# Substitutions in a minibinder against uteroglobin

The starting design is a 70-residue minibinder with three helices, modelled against a mostly helical surface of uteroglobin. All structures and binding outcomes here are computed, and none is measured.

Target: MRLFLSVLLVTLALCCSKANGITCPALVTEVEKFLFLSMPAYKATLQILYDPPQEIIVAKMTVKACTDQMSFENKMLISSTLAKAMENCK

Starting design: MSELIKIFEKALEELIETSPSNFSAEDVEGMGAIIYNVMASESGGEDNKKLLKFAKKLAKKFLKKLKKKK

Here is the predicted structure of the unmutated complex.
């Protein structure tokens, strides 16, 4: 019983850290990678860090073509706006 | 839909309202792409078709707001 409780406590700590604590700064960083990395660099990043299903890689590359048409100025404006919105994320 | 996505949606709507001359229709489609990418990362890719449909709906909403302010 105590072993299960210890495993449960570690699992809960990981779940809290992963489910909620990752989202704010990781989310802003993910947007920055998506906007500012080249297509090949972003694809490599996805494969190395997350290794998602191929369908997801293809979908993300497809939508990145839309954002790559945006000016650097507008990418900066959007990314800074989203980062500011996340300032009080907890 | 997570609370963080709603925060992003609201922030982008406010950005369009305050700086409508900065953005084109293509930029607004890019905003939808950003929301999709965030949702896909958050969900681990589950229900991908549903996420794409929502992002497209959101891009249309942003486009309507942009045309209203121009």
């Amino acid at each position: 019983m105590r072993l299960f409780l210890s495993v449960l406590l570690v699992t809960l700590a990981l779940c809290c850290s992963k489910a909620n604590g990752i989202t704010c700064p990781a989310l802003v960083t993910e947007v920055e990678k998506f906007l500012f990395l080249s297509m090949p660099a972003y694809k490599a990043t996805l494969q190395i860090l997350y290794d998602p299903p191929q369908e997801i890689i293809v979908a993300k590359m497809t939508v990145k073509a839309c954002t790559d048409q945006m000016s650097f100025e507008n990418k900066m404006l959007i990314s800074s706006t989203l980062a500011k919105a996340m300032e009080n994320c907890k | 839909m997570s609370e963080l996505i709603k925060i992003f949606e609201k922030a982008l709507e406010e950005l369009i309202e305050t700086s409508p001359s900065n953005f084109s229709a293509e930029d607004v489609e890019g905003m939808g792409a950003i929301i999709y990418n965030v949702m896909a990362s958050e969900s681990g890719g589950e229900d991908n078709k549903k996420l794409l449909k929502f992002a497209k709906k959101l891009a249309k909403k942003f486009l309507k707001k942009l045309k209203k302010k121009k």

The binder's first helix lays nonpolar side chains against target residues including L27, I78, L82 and M86, and the following loop meets target N74. The second helix crosses target V31, F34, L35 and V63 and forms hydrogen bonds with target Y42, K60 and N74. The third reaches target I56. Each candidate is built from, and compared with, the template, meaning the best design so far.

## L12→E and F23→G

Binder L12, in the first helix, rests on target L82, while loop residue F23 covers target N74, L77 and I78. What happens with glutamate and glycine in their places?

Prediction: The pair is predicted to diminish binding greatly, so the starting design remains the template. The candidate cannot be placed reliably on the target. A charge beside leucine and the removal of an aromatic ring could both weaken hydrophobic packing.

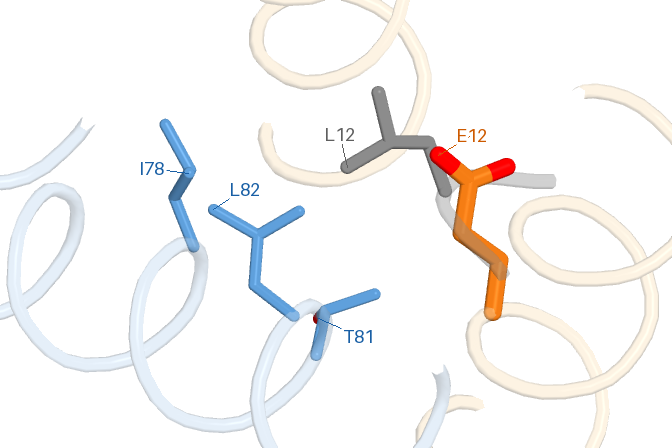
L12→E near target I78, T81 and L82, with the old side chain gray, the new one orange and target residues blue. Throughout, dashed lines are the polar contacts of just the one model drawn; a bond that most other predictions lack is treated as absent in the text.

## F8→I, F23→L and E26→I

Binder F8, in the first helix, contacts target L27, V31, L82 and M86. F23 covers target N74, L77 and I78, and E26, in the second helix, grazes target Q69. How do branched nonpolar residues fare at these positions?

Prediction: They are predicted to boost binding, and all three enter the template. I26 lies against target Q69 and M70, while I8 keeps only target L27 and L82, and L23 skims target N74 and L77. Binder D27, A33 and N37 add packing against target N74, F34 and K60, respectively. A closer fit along the second helix may outweigh the lost aromatic contacts.

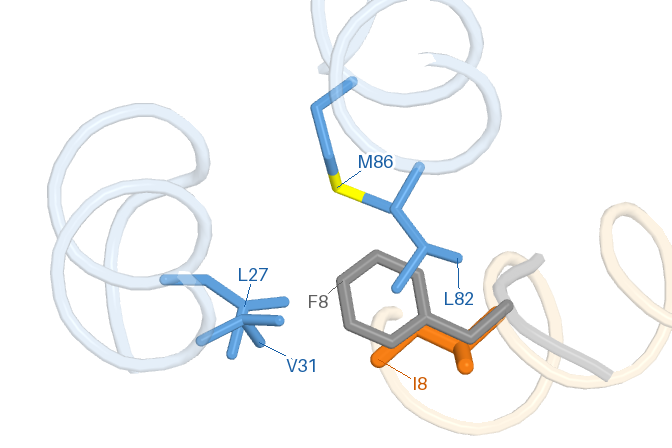
F8→I with target L27, V31, L82 and M86.

## L15→I, L23→M and G45→M

In the first helix, binder L15 meets target L77, I78 and T81. In the loops, L23 skims target N74 and L77, and G45 brushes target I56. What do isoleucine and two methionines do?

Prediction: A predicted loss leaves the template unchanged. I15 keeps the same partners, M23 meets target N74 and M45 meets target I56. However, binder L12 leaves target L82, and N37 trades packing against target K60 for a backbone hydrogen bond, suggesting a disturbed fit elsewhere.

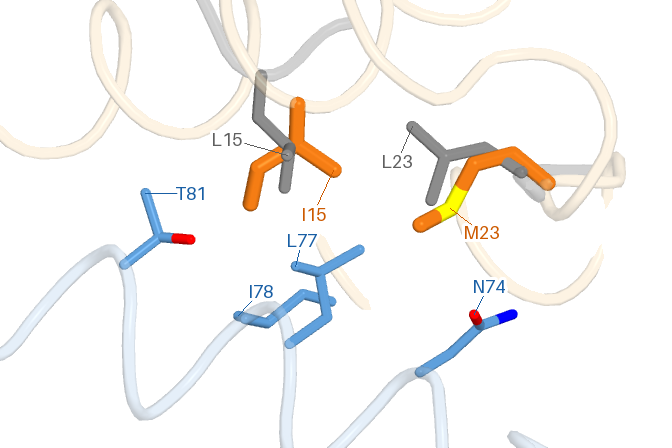
L15→I and L23→M with target N74, L77, I78 and T81.

## N22→K and E46→K

Binder N22 makes a backbone hydrogen bond with target N74, while E46 has no lasting target contact. What if both loop residues become lysine?

Prediction: The result is a predicted gain, and both lysines are carried forward. K22 keeps the bond and also leans on target L77, plausibly through its long hydrocarbon stem. K46 finds no partner, but nearby binder N48 gains a hydrogen bond to target E55. Either substitution could be responsible.

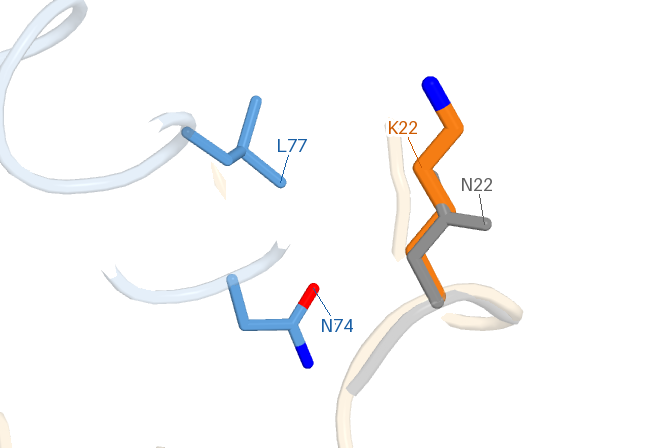
N22→K beside target N74 and L77.

## S41→T, S43→T and N48→L

In the second helix, binder S41 hydrogen-bonds to target K60, and S43 has no regular partner. In the third, N48 bonds to target E55 and touches target I56. Do two threonines and a leucine alter binding?

Prediction: Predicted binding is about the same, and the template stays. T41 preserves the hydrogen bond, while L48 rests against target E55 without one. Binder I7 and Y36 lose contact with target A85 and K60, respectively, at little apparent net cost.

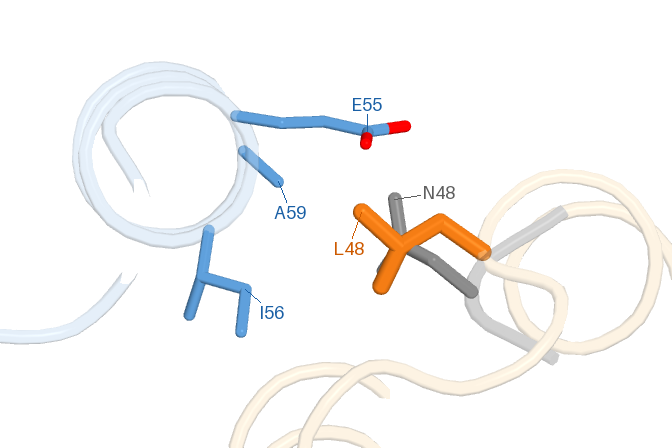
N48→L near target E55, I56 and A59.

## I34→L and Y36→E

Midway along the second helix, binder I34 sits against target V31, F34 and L35, and Y36 spans target A59, K60 and V63. How do leucine and glutamate compare?

Prediction: They bring a large predicted loss and are dropped. L34 exchanges target L35 for L82, and E36 only grazes target V63. Glutamate probably covers this largely nonpolar patch poorly, though the altered branching at position 34 may also matter.

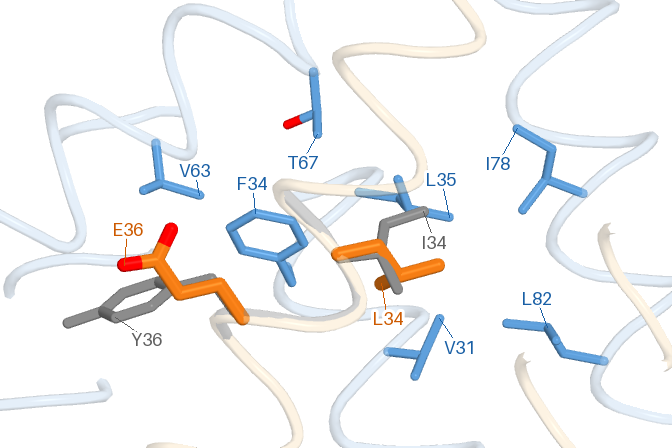
I34→L and Y36→E with target V31, F34, L35, V63 and L82.

## I26→V, Y36→I and V38→M

Along the second helix, binder I26 contacts target Q69 and M70, Y36 spans target A59, K60 and V63, and V38 meets target L27. What follows from shrinking the first two and lengthening the third?

Prediction: This is predicted to diminish binding sharply, and the template stands. V26 keeps its partners and M38 adds target E30 and V31, but I36 reaches only target V63. Reduced coverage at 36 or crowding at 38 could explain the loss.

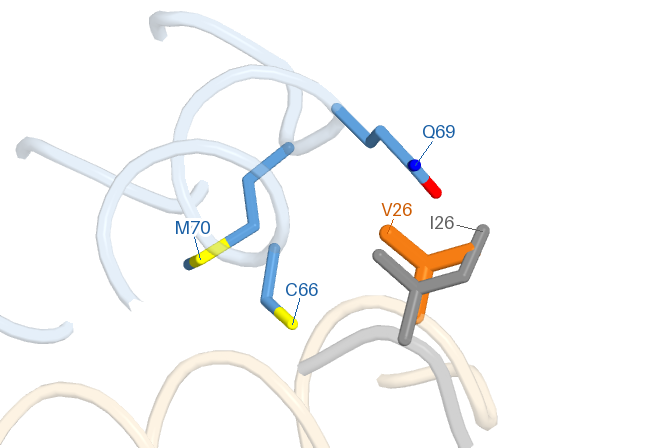
I26→V near target C66, Q69 and M70.

## D27→L, M31→I and A33→L

Binder D27 hydrogen-bonds to target N74, M31 touches target I78, and A33 faces target F34 and V63. What is the effect of branched hydrophobic residues at these second-helix sites?

Prediction: The predicted loss is large, and none is kept. No dependable bound arrangement emerges. Leucine cannot make aspartate's side-chain hydrogen bond, and it may be too bulky for alanine's place.

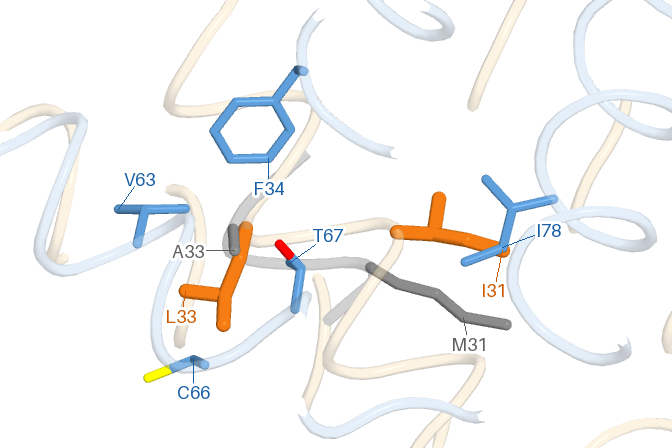
A33→L and M31→I with target F34, V63, C66, T67 and I78.

## S41→T and S43→T

Binder S41 bonds to target K60, while S43 lacks a stable contact. What do the threonines do when binder N48 is left alone?

Prediction: Computed binding hardly moves, so the serines stay. T41 keeps the bond, consistent with its retained hydroxyl, and adds contacts with target I22 and Y50 that bring no evident benefit. T43 remains unengaged.

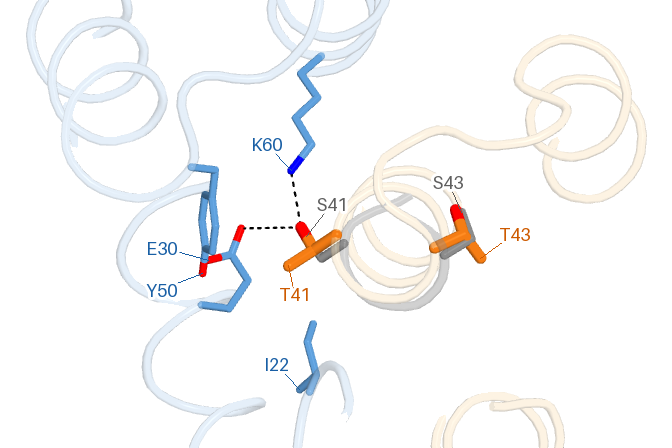
S41→T and S43→T with target I22, E30, Y50 and K60.

## L12→F, A33→G and L52→I

Binder L12 rests on target L82, A33 faces target F34 and V63, and L52 brushes target V63. How does one substitution in each helix play out?

Prediction: There is no clear predicted gain or loss, and the template holds. F12 reaches target I78 as well as L82, G33 retains only faint contacts, and I52 has no steady one. Extra packing at 12 may offset what the others give up.

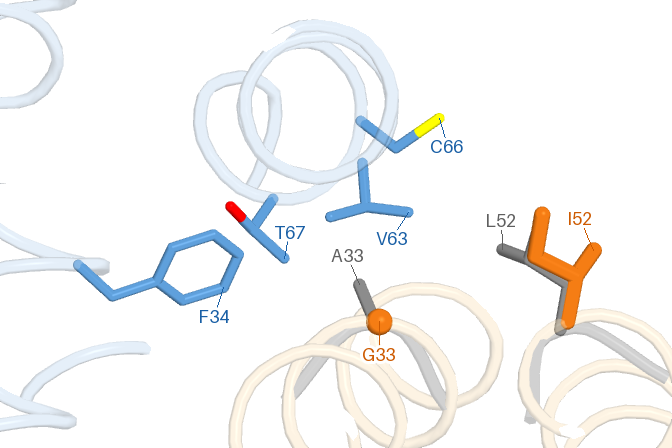
A33→G and L52→I near target F34, V63, C66 and T67.

## E17→K, I26→E and N48→S

Binder E17, in the first helix, has no consistent target partner. I26 contacts target Q69 and M70, and N48 engages target E55 and I56. What comes of lysine, glutamate and serine here?

Prediction: The candidate is set aside with a predicted loss. K17 stays unengaged, E26 loses target M70, and S48 gives up the bond to target E55, only skimming target I56 and A59. Glutamate is likely a poorer neighbor for methionine, and serine may be too short.

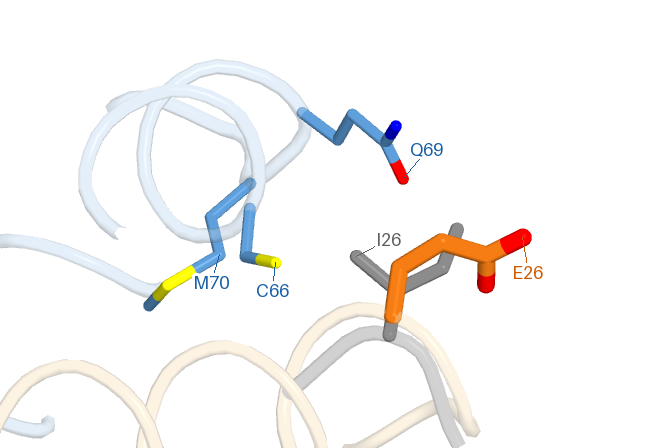
I26→E beside target C66, Q69 and M70.

## I7→W, G30→F and L52→Y

Binder I7, in the first helix, contacts target A85, M86 and C89. G30, in the second, lightly meets target T67 and M70, and L52 brushes target V63. What if all three become aromatic?

Prediction: The rings are predicted to diminish binding greatly and are not adopted. The candidate's position on the target is uncertain. Crowding is a plausible cause, since glycine may let the helices approach too closely for a ring to fit.

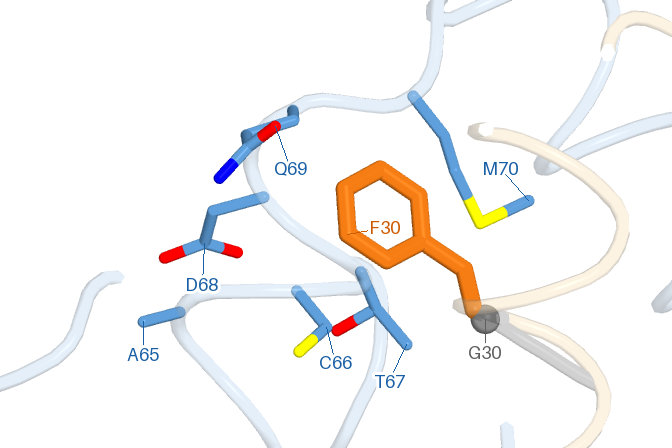
G30→F, with the candidate laid onto the template's pose, near target C66, T67, Q69 and M70.

## I7→D, S41→V and N48→L

Binder I7 lies against target A85, M86 and C89, S41 bonds to target K60, and N48 engages target E55 and I56. How do aspartate, valine and leucine fare?

Prediction: A large predicted loss keeps the template in place. D7 only grazes target A85. V41 meets target I22, L27 and E30 but loses the hydrogen bond, and L48 keeps target I56. Charge on a nonpolar patch and the missing hydroxyl may both contribute.

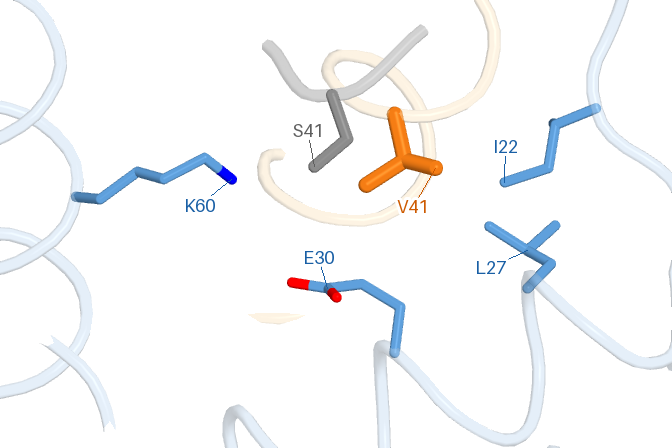
S41→V with target I22, L27, E30 and K60.

## A33→W, I34→F and V38→W

Binder A33 faces target F34 and V63, I34 meets target V31, F34 and L35, and V38 touches target L27. What do aromatic rings do in this central stretch?

Prediction: They are predicted to diminish binding markedly and are discarded. Binder W33 keeps only target V63, binder F34 trades target V31 for M70 and I78, and W38 adds target E30 and V31. Binder I26 and Y36 lose target M70 and K60, respectively, suggesting that the bulk shifts the helix.

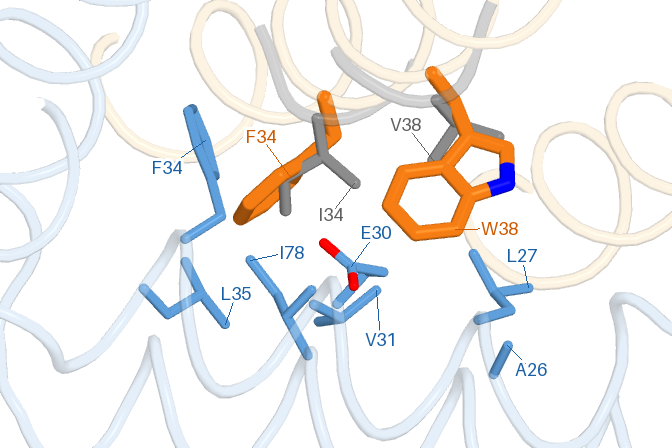
I34→F and V38→W with target L27, E30, V31, F34, L35 and I78.

## L4→H, L12→V and I26→A

Early in the first helix, binder L4 touches target L27 and M86. L12 meets target L82, and I26 meets target Q69 and M70. What happens with more polar or smaller replacements?

Prediction: The outcome is a predicted loss, and the template is retained. H4 contacts target C24 and L27, while V12 and A26 merely brush target I78 and M70, respectively. Thinner hydrophobic coverage is the likely cost.

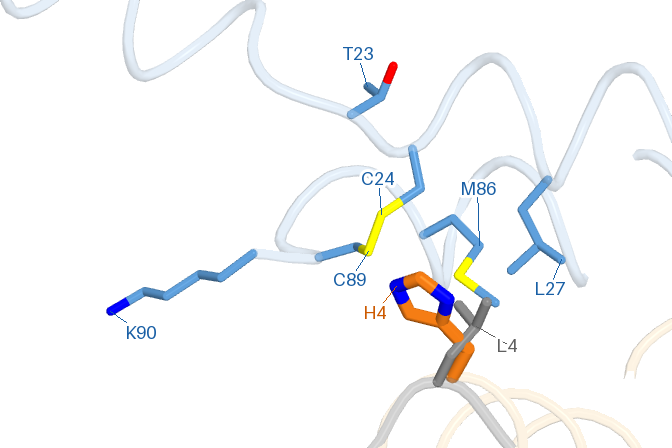
L4→H near target C24, L27, M86 and C89.

## A40→I, N48→L and K53→R

Binder A40, in the second helix, grazes target K60. In the third, N48 engages target E55 and I56, while K53 has no lasting contact. What do isoleucine, leucine and arginine change?

Prediction: Together they are predicted to boost binding, and all three join the template. I40 meets target I56 and K60, and L48 covers target E55, I56 and A59. R53 stays unengaged, and Y36 loses target K60. Because N48→L made little difference alongside the threonines, the gain may come from I40, or from I40 and L48 jointly covering target I56, though neither is tested alone.

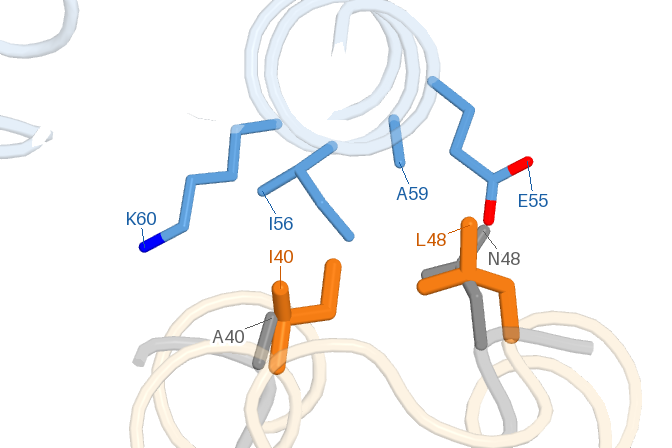
N48→L and A40→I with target E55, I56, A59 and K60.

## L4→F, L12→Q and Y36→E

Binder L4 touches target L27 and M86, L12 rests on target L82, and Y36 now covers target A59 and V63. How do phenylalanine, glutamine and glutamate compare?

Prediction: With a large predicted loss, none is carried forward. F4 keeps only target L27, Q12 has no stable partner, and E36 keeps only target V63. Binder L48 also leaves target I56. The polar replacements probably suit these nonpolar surfaces poorly.

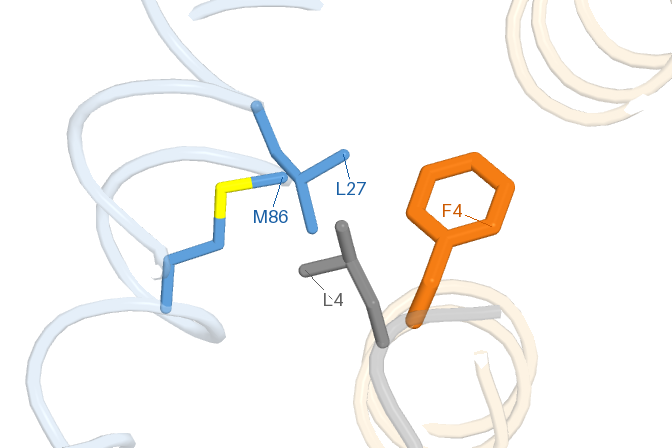
L4→F near target L27 and M86, with the old binder laid onto the new pose.

## L23→A, I26→V and Y36→M

Binder L23 skims target N74 and L77, I26 contacts target Q69 and M70, and Y36 covers target A59 and V63. What if each becomes a smaller nonpolar residue?

Prediction: The set is predicted to diminish binding substantially, leaving the template as it is. A23 disengages, V26 keeps its partners, and M36 misses target A59. Binder N37 and L48 lose packing against target K60 and I56, respectively. Hydrophobicity alone may not replace tyrosine's shape.

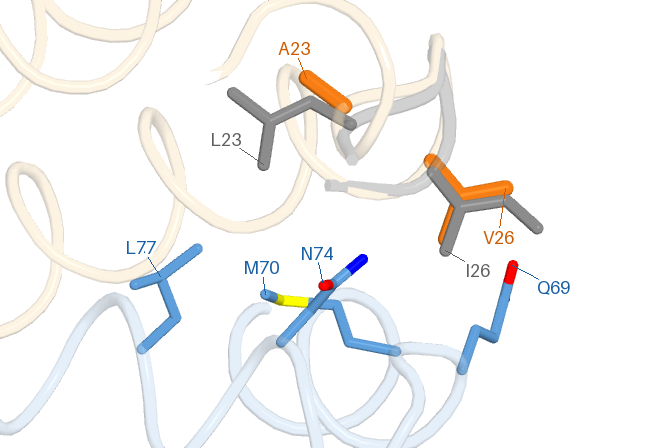
I26→V and L23→A with target Q69, M70, N74 and L77.

## A11→V, E29→M and Y36→W

Binder A11, in the first helix, lightly meets target T81, L82 and A85. In the second, E29 grazes target C66 and Y36 covers target A59 and V63. What do valine, methionine and tryptophan bring?

Prediction: They bring a large predicted loss, and the template stays. V11 sits more firmly against the same partners, M29 has no steady contact, and W36 keeps both of tyrosine's. These contacts do not explain the result. Binder I7, L12 and L15 lose target C89, L82 and T81, respectively, so valine may wedge the first helix away, though tryptophan could also fit poorly.

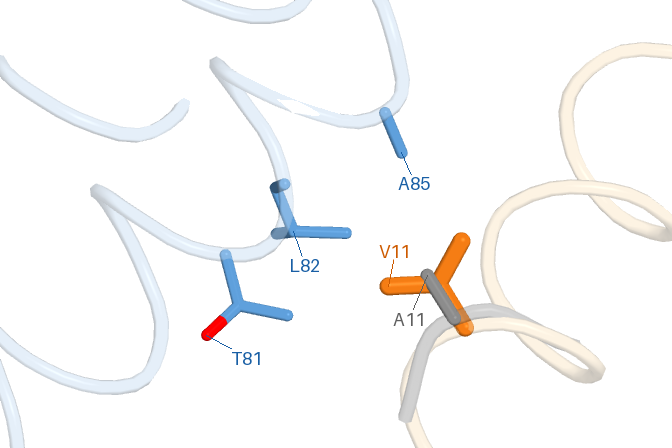
A11→V beside target T81, L82 and A85.

## The resulting design

The best design carries F8→I, N22→K, F23→L, E26→I, A40→I, E46→K, N48→L and K53→R. It shows a large predicted gain over the start, with a confidently modelled interface.

Final design: MSELIKIIEKALEELIETSPSKLSAIDVEGMGAIIYNVMISESGGKDLKKLLRFAKKLAKKFLKKLKKKK

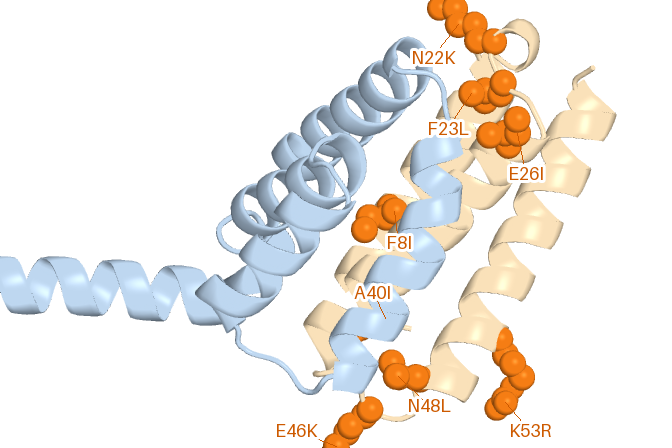
The final complex, with the target pale blue, the binder pale orange and side chains that differ from the start as orange spheres.

## What does uteroglobin want from a binder?

The predictions favor medium-sized hydrophobic residues at binder positions 4, 7, 8, 12 and 15, covering target L27 and the surface from L77 to C89. Phenylalanine appears tolerable at 12. They also favor binder I26 beside target M70, and I40 with L48 around target I56. Because substitutions come in groups, these individual preferences are inferences.

At the center, the favored arrangement keeps binder A33 small, I34 and V38 compact and nonpolar, and Y36 over target A59 and V63. Every candidate replacing that tyrosine shows a large predicted loss, always alongside other substitutions. It also preserves hydrogen bonds from binder K22 (a backbone bond) and D27 to target N74, from binder N37 to target Y42 and K60, and from serine or threonine at 41 to target K60.

The predictions disfavor charge at binder positions 7, 12 and 36, and added bulk where positions 30, 33, 34 and 38 approach the target. They favor extending nonpolar contact at the edges while preserving the central fit.